The target was a bacterial PIN domain-containing protein.

Target sequence: MRVFLDANVIFAAAISPDGRCNALFELASAGYCALLTSPHALEETRRNITAKYPEALTRLERDLIPKLIIVGEAPVSRVNWAMEMGLPLKDAPILATAVENRADLLVTGDKKHFGSFYGQILEGVTVVDPAEAIALLLNQEKL

Starting minibinder sequence: SMLRLLLRIYNRFLRNSRRGMAEFRRRAAAGDGDDDDDDDDFDEDYDYDLDELMHFVPYTEEGVAKVEAAYEKDVEIWREILREAEEAEAAQ

Computed backbone of the complex, before any changes:
């Protein structure tokens, strides 16, 4: 299963090693999923860690980033499609890139902008929070 | 198995959260309530787990209540995940 991570999920995994976001990275290390993200999401995570929690930067760079597959940014046409679905310009590239790269899941904690999409399948991508992502990985084992 | 991995993660969460909450309570009781960055980074529209929440909540009695509520919520979320993992392993 191809699991695309929003920047806030990578950020949470870096500052909270005992949380559900970090559990996704441990599941990937064990071979249960592939973790994807974009260069834009990764740079946003780096900026936020550097600004707010610089003590987590070593963990981000040495422990988390090596477990990520960095995929190409979506074209403008796909970003425009995502904005037409109701996402603001700052969030639209995340959904667009997940769809363009054929992710199975988009994982985000941002209820404000993505909460209306939770559980929906958008161009083959299911939008979920971290707990539901783990549940869907378990369901994959049954199939 | 995924169940064994998730159990290991959950047991680590329990140990570290109990230690973290004991320290949080100690600091709240000592009156350390406002010596760090606080609500500037808090986003009420974000669904924080316990470990994340402890980064943003001040060491006050209200903060202790929030941390304890988040712990109970997280325990329930993990118990459901583990129940599903047990069902998935039994179905194999």
């Amino acid at each position: 299963m191809r699991v695309f991570l929003d920047a806030n999920v990578i950020f949470a995994a870096a500052i909270s090693p005992d949380g559900r976001c970090n559990a996704l990275f441990e599941l990937a290390s064990a071979g249960y999923c592939a973790l994807l993200t974009s260069p834009h999401a990764l740079e946003e995570t780096r900026r936020n860690i550097t600004a707010k929690y610089p003590e987590a930067l070593t963990r981000l760079e040495r422990d988390l980033i090596p477990k990520l597959i960095i995929v190409g940014e979506a074209p403008v046409s796909r970003v425009n499609w995502a904005m037409e679905m109701g996402l603001p310009l700052k969030d639209a590239p995340i959904l667009a890139t997940a769809v363009e790269n054929r992710a199975d899941l988009l994982v985000t904690g941002d209820k404000k902008h993505f909460g209306s999409f939770y559980g929906q399948i958008l161009e083959g991508v299911t939008v979920v929070d971290p707990a539901e992502a783990i549940a869907l990985l378990l369901n994959q084992e049954k199939l | 198995s995924m169940l064994r991995l998730l159990l290991r993660i959950y047991n680590r969460f329990l140990r570290n959260s109990r230690r973290g909450m004991a320290e949080f309570r100690r600091r709240a009781a000592a009156g350390d309530g406002d010596d760090d960055d606080d609500d500037d980074d808090f986003d009420e529209d974000y669904d924080y787990d316990l470990d994340e929440l402890m980064h943003f909540v001040p060491y006050t009695e209200e903060g202790v209540a929030k941390v304890e509520a988040a712990y109970e919520k997280d325990v329930e979320i993990w118990r459901e995940i583990l129940r599903e993992a047990e069902e998935a392993e039994a179905a194999q």

Every structure and binding effect described here was inferred by computation, and none was measured.

The first step made four swaps in the starting binder: I9V, R12H, D45Y and F56Y. Predicted affinity went down sharply. The binder's Arg12 had formed salt bridges with the target's Asp18 and Glu26, which a shorter, mostly neutral histidine would probably struggle to keep. The variant could not be placed reliably on the target, however, so its contacts were unknown. The starting design remained the running best.

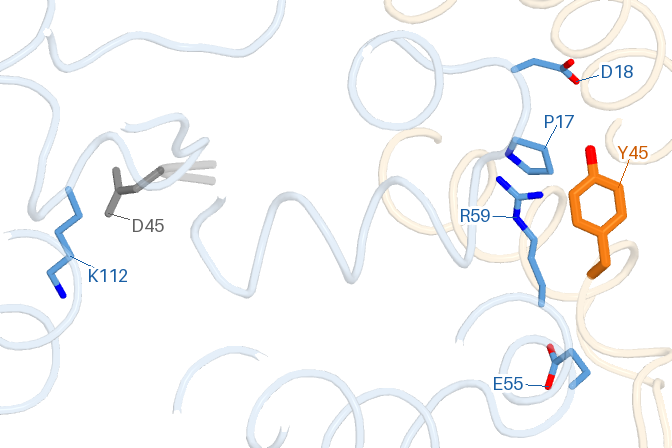
D45Y overlaid on the earlier design's pose, with the old side chain in gray, the new one in orange, and target residues Pro17, Asp18, Glu55, Arg59 and Lys112 in blue. Dashes in these pictures mark polar contacts in a single prediction; the text counts only contacts that most of the models share.

Step two combined D51A, M54L, H55V and E84L. What they did to predicted binding, relative to the running best, was essentially nothing. In the binder, Ala51 removed a negative charge near the target's Asp18 and Leu84 settled against the target's Ala135, while Val55 lost histidine's hydrogen bond to the target backbone at Ile15. Binder position 54 stayed off the interface. Small gains and losses may have cancelled, and the variant was set aside.

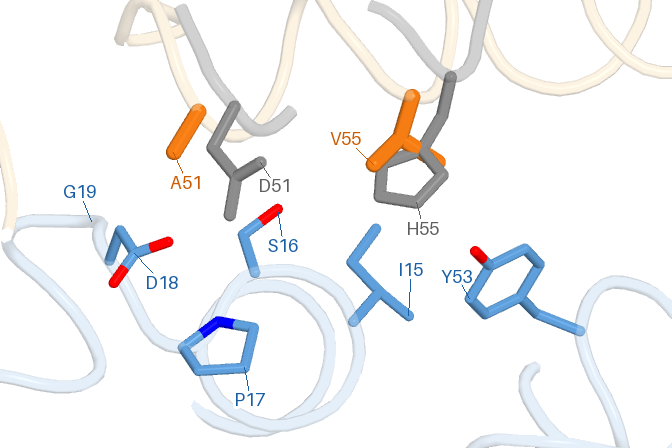
D51A and H55V, with the target's Ile15 to Gly19 and Tyr53.

Step three brought in M2L, R12M, D41W and D45E, and the modelled interaction lost strength against the running best. The binder's Leu2 no longer reached the target's Leu137 or Glu141. Its Met12 and Trp41 still lay against the target's Asp18 and Lys52, respectively, but neither could form the earlier salt bridges. Nonpolar contact seemed a poor substitute for charge pairing here.

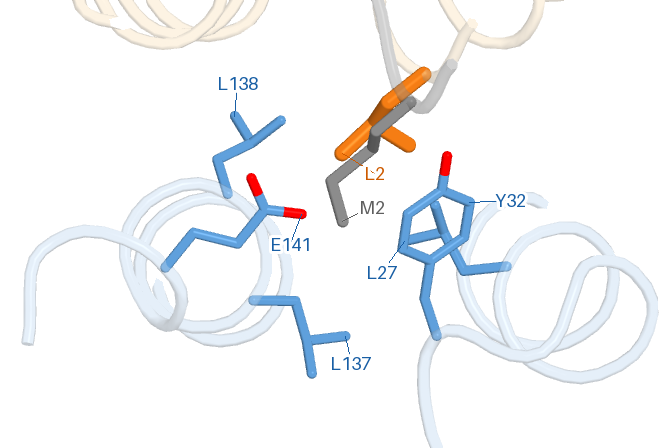
M2L among the target's Leu27, Tyr32, Leu137, Leu138 and Glu141.

With Y46Q and A88E in place at step four, the binder was predicted to underperform the running best by a wide margin. Its Tyr46 had rested on the target's Asn8 and Gly109, whereas Gln46 only grazed the target's Lys52. Binder position 88 lost touch with the target's Lys142 despite gaining the opposite charge, and the whole binder shifted. Opposite charges help most when geometry lets them meet.

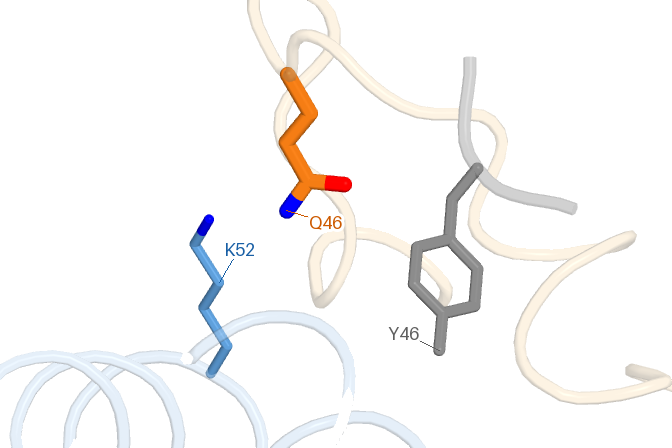
Y46Q and the target's Lys52, with the old binder overlaid on the new pose.

Step five paired Y48W with E84L, and predicted affinity went up. The binder's Tyr48 had made no stable contact, but the larger ring system of Trp48 reached the target's Phe11. The binder's Leu84 met the target's Ala135, and its Asp47 gained a salt bridge to the target's Lys111. Both swaps plausibly buried nonpolar surface. E84L had also been part of the neutral second step, which pointed toward tryptophan without isolating its effect. Both were carried forward in the new running best.

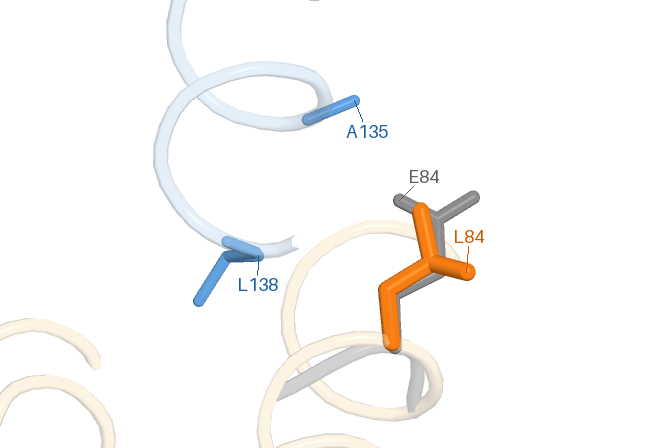
E84L beside the target's Ala135 and Leu138.

Step six applied M2L, W48F, H55R and I77A. Their computed effect on binding was to reduce it greatly. The binder's smaller Phe48 lost the contact with the target's Phe11, and its Leu2 fell short of the target's Leu27 and Leu137. Arg55 in the binder kept a hydrogen bond to the target backbone at Ile15, and Ala77 still met the target's Arg20, so lost hydrophobic coverage was a reasonable explanation.

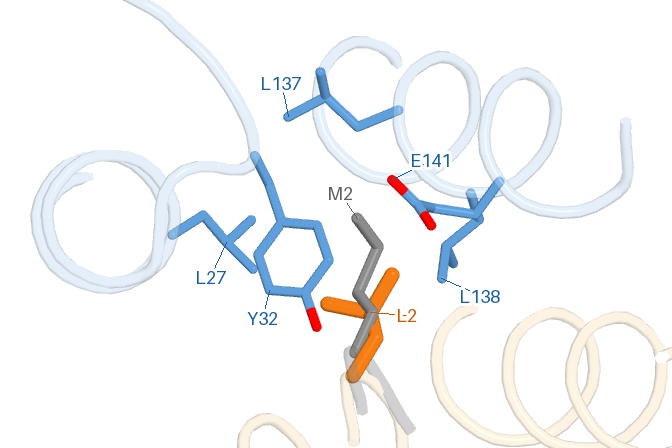
M2L shown with the target's Leu27, Tyr32, Leu137, Leu138 and Glu141.

In step seven, the predicted interaction made by the N16L, D45K, Y46L and I81A variant lost much of its strength. The binder's Leu16 could not hydrogen-bond to the target's Asp18 as asparagine had, and its Ala81 withdrew from the target's Ala131 and barely reached Ile134. In the binder's loop, Lys45 lost a backbone hydrogen bond to the target's Lys111, while Leu46 moved from the target's Asn8 and Gly109 to Asp110. Any of these losses could have contributed.

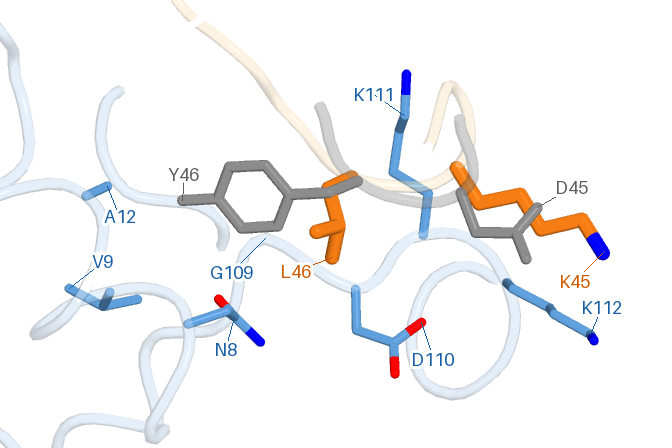
Y46L and D45K, with target residues including Asn8 and Gly109 to Lys112.

With F56G and A85K in place at step eight, the binder fell far below the running best in predicted affinity. Glycine removed the ring that had covered the target's Ile15 and Tyr53. Lysine put a long, charged side chain where alanine had fitted against the target's nonpolar Leu138, and that contact vanished too. The binder shifted, and its Asn16 let go of the target's Asp18, showing how local swaps can disturb other parts of an interface.

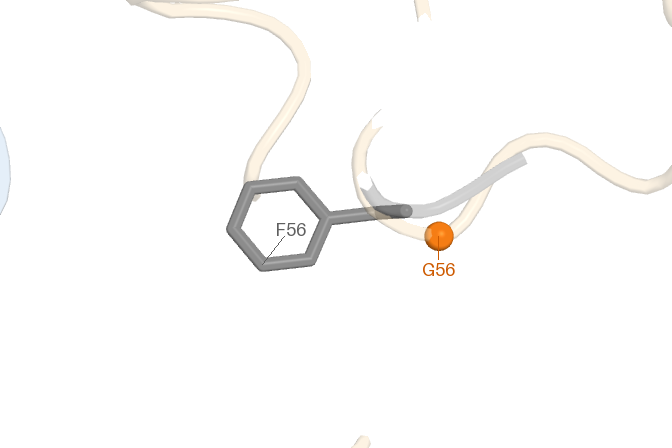
F56G, with the old binder overlaid on the new pose and no target residue near enough to draw.

Step nine introduced R12M, F56R, A85L and E87D, and predicted affinity dropped steeply. The binder's Met12 gave up the salt bridges to the target's Asp18 and Glu26. Its Arg56 left the target's Ile15 and Tyr53 and sat near the target's Lys52, where repulsion was likely. At the other two binder positions little changed: Leu85 still touched the target's Leu138, and position 87 had hardly been engaged.

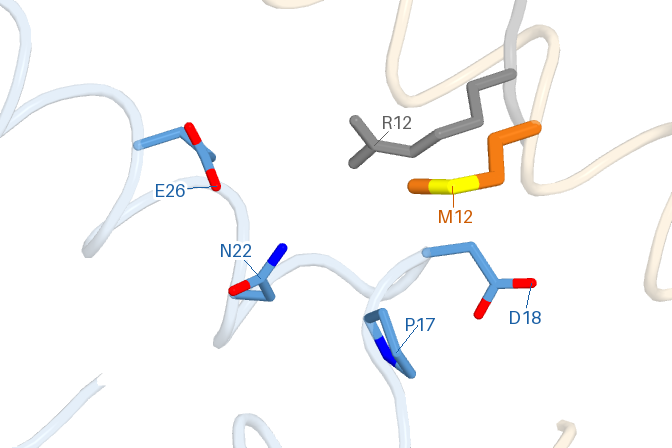
R12M with the target's Pro17, Asp18, Asn22 and Glu26.

Step ten tried I9Y, R12K, D74I and E87D. What this did to modelled binding was to weaken it severely. The binder's Tyr9 added hydrogen bonds to the target's Asn22 and the backbone of Pro17. Its Lys12, though, paired with the target's Asp18 but not Glu26, and its Ile74 lost the salt bridge to the target's Arg20. Lysine kept arginine's charge but apparently could not match the span of its broad guanidinium group.

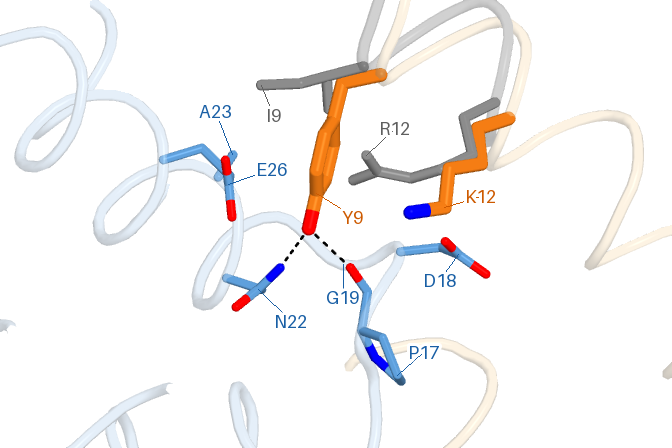
I9Y and R12K, with target residues including Pro17, Asp18, Asn22 and Glu26.

The swaps in step eleven were D45L and I77V, and the computed interaction lost strength against the running best. The binder's Val77 stayed against the target's Arg20, but its Leu45 lost the backbone hydrogen bond to the target's Lys111 and only brushed that loop. A side chain can influence a backbone bond, perhaps here by changing the shape the binder's loop preferred.

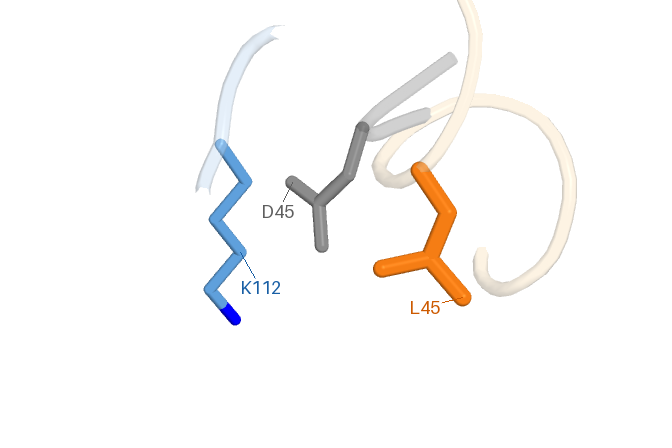
D45L beside the target's Lys112.

With F13Y and I77A in place at step twelve, the binder was predicted to underperform the running best. Its Tyr13 made fuller contact with the target's Asp18, and its Ala77 still touched the target's Arg20, so the swapped positions did not explain the decline. Elsewhere, the binder's Asp51 and Glu52 lost hydrogen bonds to the target's Asp18 and Ser16, which may have mattered.

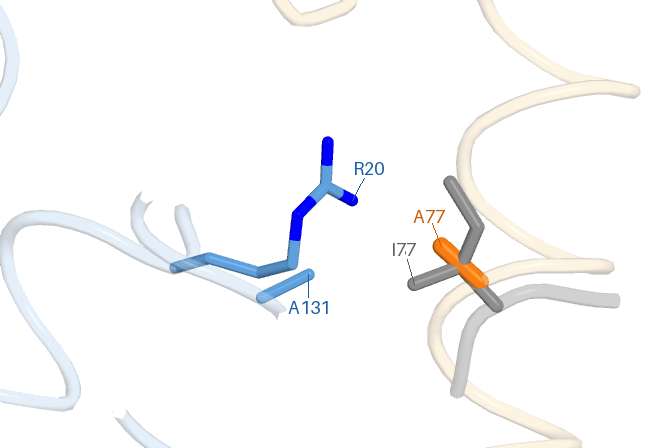
I77A with the target's Arg20 and Ala131.

Step thirteen made the swaps L6Y and D45W, and predicted affinity went down. The binder's Tyr6 kept leucine's contacts and added a hydrogen bond to the target backbone at Ile134, but its neighbour Met2 came off the target's Leu27. In the binder's loop, Trp45 left the target's Lys112 and Asp47 lost its backbone bond to the target's Gly109. The bulkier residues may have unsettled those around them.

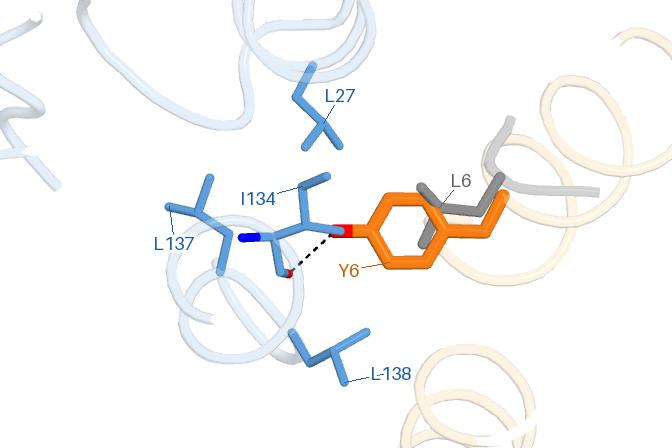
L6Y among the target's Leu27, Ile134, Leu137 and Leu138.

Step fourteen combined L5F and L6A, whose predicted effect was to reduce binding substantially. The binder's Leu6 had spanned the target's Leu27, Ile134 and Leu138, and alanine reached only Leu138. Its Phe5 traded the target's Tyr32 for Glu26, and its Met2 lost part of its hold as well. Extra bulk at one position did not appear to fill the gap left next door.

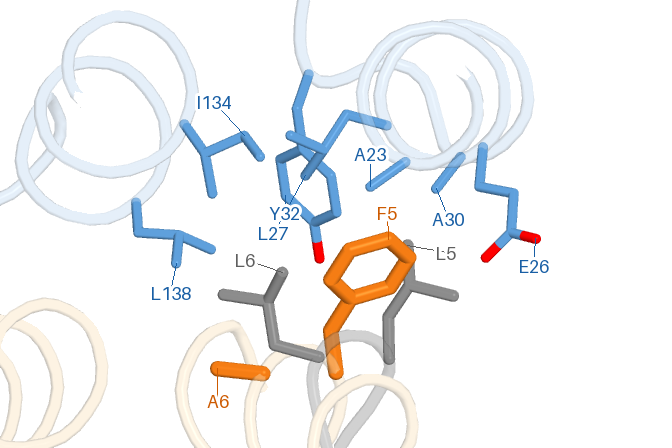
L5F and L6A, with target residues including Glu26, Leu27, Tyr32, Ile134 and Leu138.

In step fifteen, the modelled interaction made by the L5Y, L6R, R12A and D45E variant was far weaker than that of the running best. No dependable placement emerged, leaving only the old contacts to reason from. The swaps put a charge where the binder had faced the target's nonpolar Leu27, Ile134 and Leu138, and removed the positive partner of the target's Asp18 and Glu26. Either could have been costly.

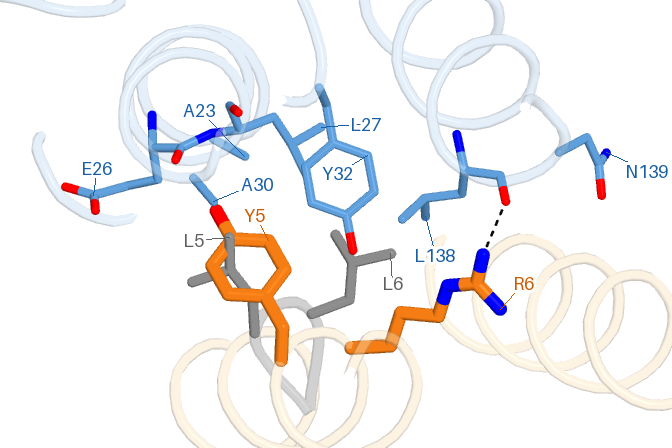
L5Y and L6R, with target residues including Glu26, Leu27, Tyr32 and Leu138.

With M2L and F56Q in place at step sixteen, the binder trailed the running best in predicted affinity. Its Leu2 kept most of methionine's contacts but missed the target's Leu137, while its Gln56 no longer held the target's Ile15 and Tyr53. A flexible, polar amide was probably ill suited to a surface that had received an aromatic ring.

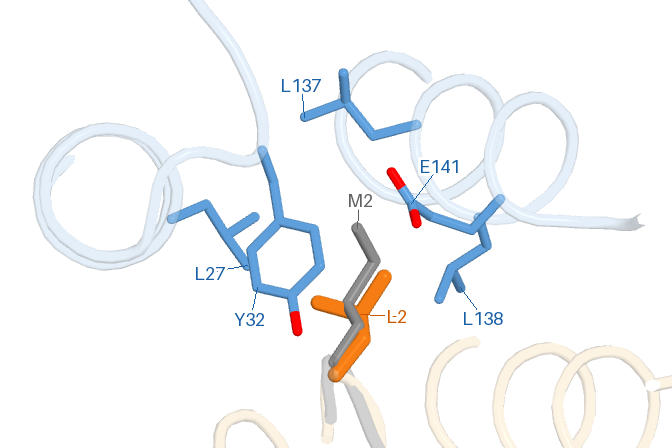
M2L alongside the target's Leu27, Tyr32, Leu137, Leu138 and Glu141.

Step seventeen introduced H55F, I77H, A85L and E87R, and predicted affinity fell a long way. The binder's Phe55 stayed on the target's Tyr53 but lost histidine's hydrogen bonds, and its His77 left the target's Arg20 for Ala131. Its Leu85 kept contact with the target's Leu138, while its Arg87 found no partner. The binder's unchanged Leu6 and Arg12 also lost contacts, suggesting that the larger side chains disturbed how the helices sat.

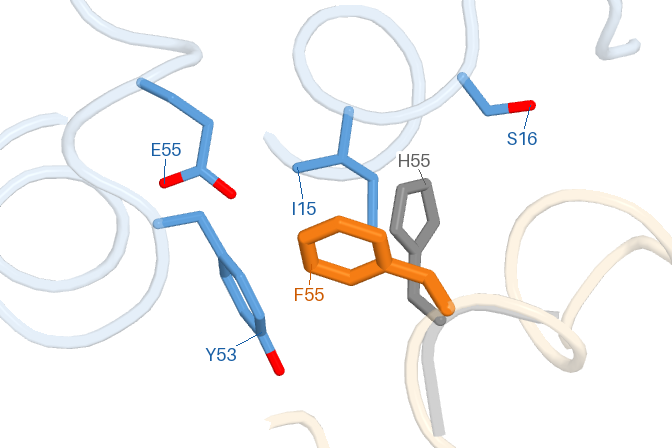
H55F with the target's Ile15, Ser16, Tyr53 and Glu55.

Step eighteen applied D45N, Y46I, E52T and H55A. What they did to predicted binding, relative to the running best, was improve it. In the binder's loop, Asn45 preserved the backbone bond to the target's Lys111, and Ile46 covered the target's Asp110 as well as Asn8 and Gly109. In its third helix, Thr52 leaned on the target's Ile15 and added a hydrogen bond to Ser16, a good match for a side chain bearing both a methyl and a hydroxyl.

The binder's Ala55 still touched the target's Tyr53, so histidine's hydrogen bonds seemed dispensable in this setting. The smaller residues may have let the binder sit more snugly, though no single swap could be credited. All four were carried forward in the new running best.

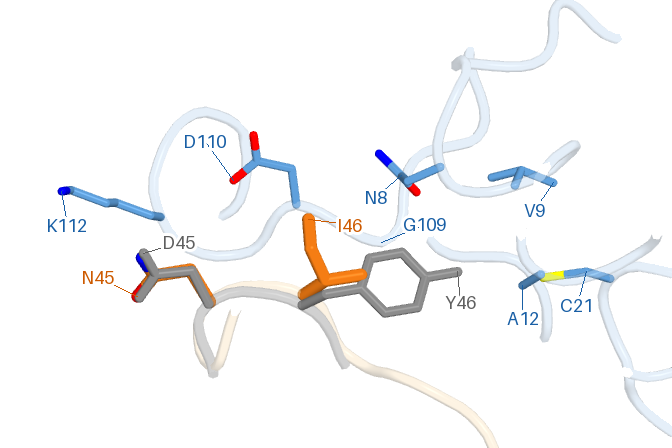
Y46I and D45N, with target residues including Asn8, Gly109, Asp110 and Lys112.

Step nineteen paired D35P with K66L, and the modelled interaction kept about the strength of the running best. Neither binder position had a lasting contact with the target before or after, which fitted the lack of change. The swaps were not kept.

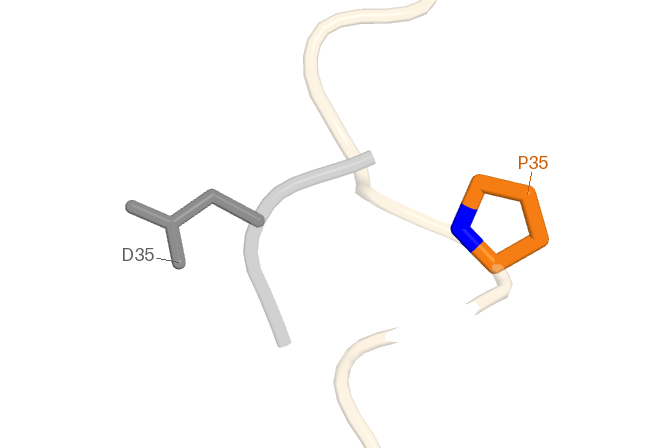
D35P, with the old binder overlaid on the new pose and no target residue close enough to show.

The best design overall came from step eighteen and carried D45N, Y46I, Y48W, E52T, H55A and E84L. It was predicted to bind better than the starting design, and its interface was modelled with confidence.

Final sequence: SMLRLLLRIYNRFLRNSRRGMAEFRRRAAAGDGDDDDDDDDFDENIDWDLDTLMAFVPYTEEGVAKVEAAYEKDVEIWREILRLAEEAEAAQ

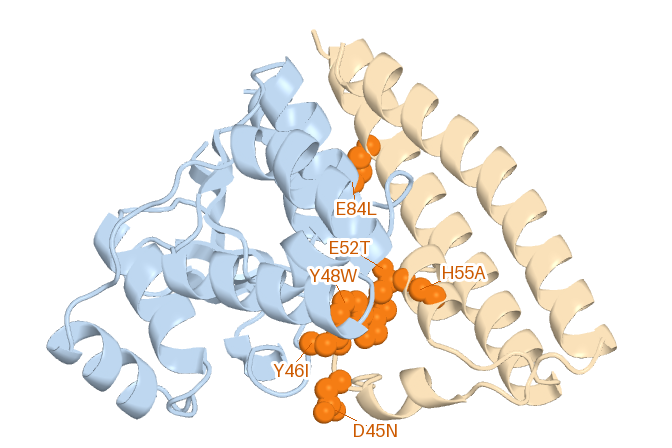
The whole final complex, with the target in pale blue, the binder in pale orange and the side chains that differ from the start as orange spheres.

Because every step changed several residues, the preferences at single positions remained inferences. On the binder's first helix, the predictions favored Met2, Leu5 and Leu6, all nonpolar and non-aromatic, against the target patch formed by Leu27, Tyr32, Ile134, Leu137 and Leu138. Further along that helix they favored Arg12, bridging the target's Asp18 and Glu26, supported by a hydrogen-bonding Asn16. Every variant that replaced this arginine was predicted to bind less well.

In the binder's loop, the favored residues were a small polar aspartate or asparagine at 45, isoleucine or tyrosine at 46 against the target's Asn8 and Gly109, and tryptophan at 48 to reach the target's Phe11. On its third helix, the predictions favored Thr52 beside the target's Ser16 and Phe56 over the target's Ile15 and Tyr53, with alanine sufficient at 55. On its fourth, they favored Asp74, Ile77 and Trp78 around the target's Arg20, followed by nonpolar Ile81, Leu84 and Ala85 along the target helix bearing Ile134, Ala135 and Leu138.

The predictions went against variants that replaced the binder's Met2 or Phe56, shrank, enlarged or charged its Leu6, trimmed its Ile77 or Ile81, or put long or bulky side chains at its positions 45 and 85. They favored keeping these anchors and the salt bridges of the binder's Arg12 and Asp74, while adding contact from positions that had contributed little.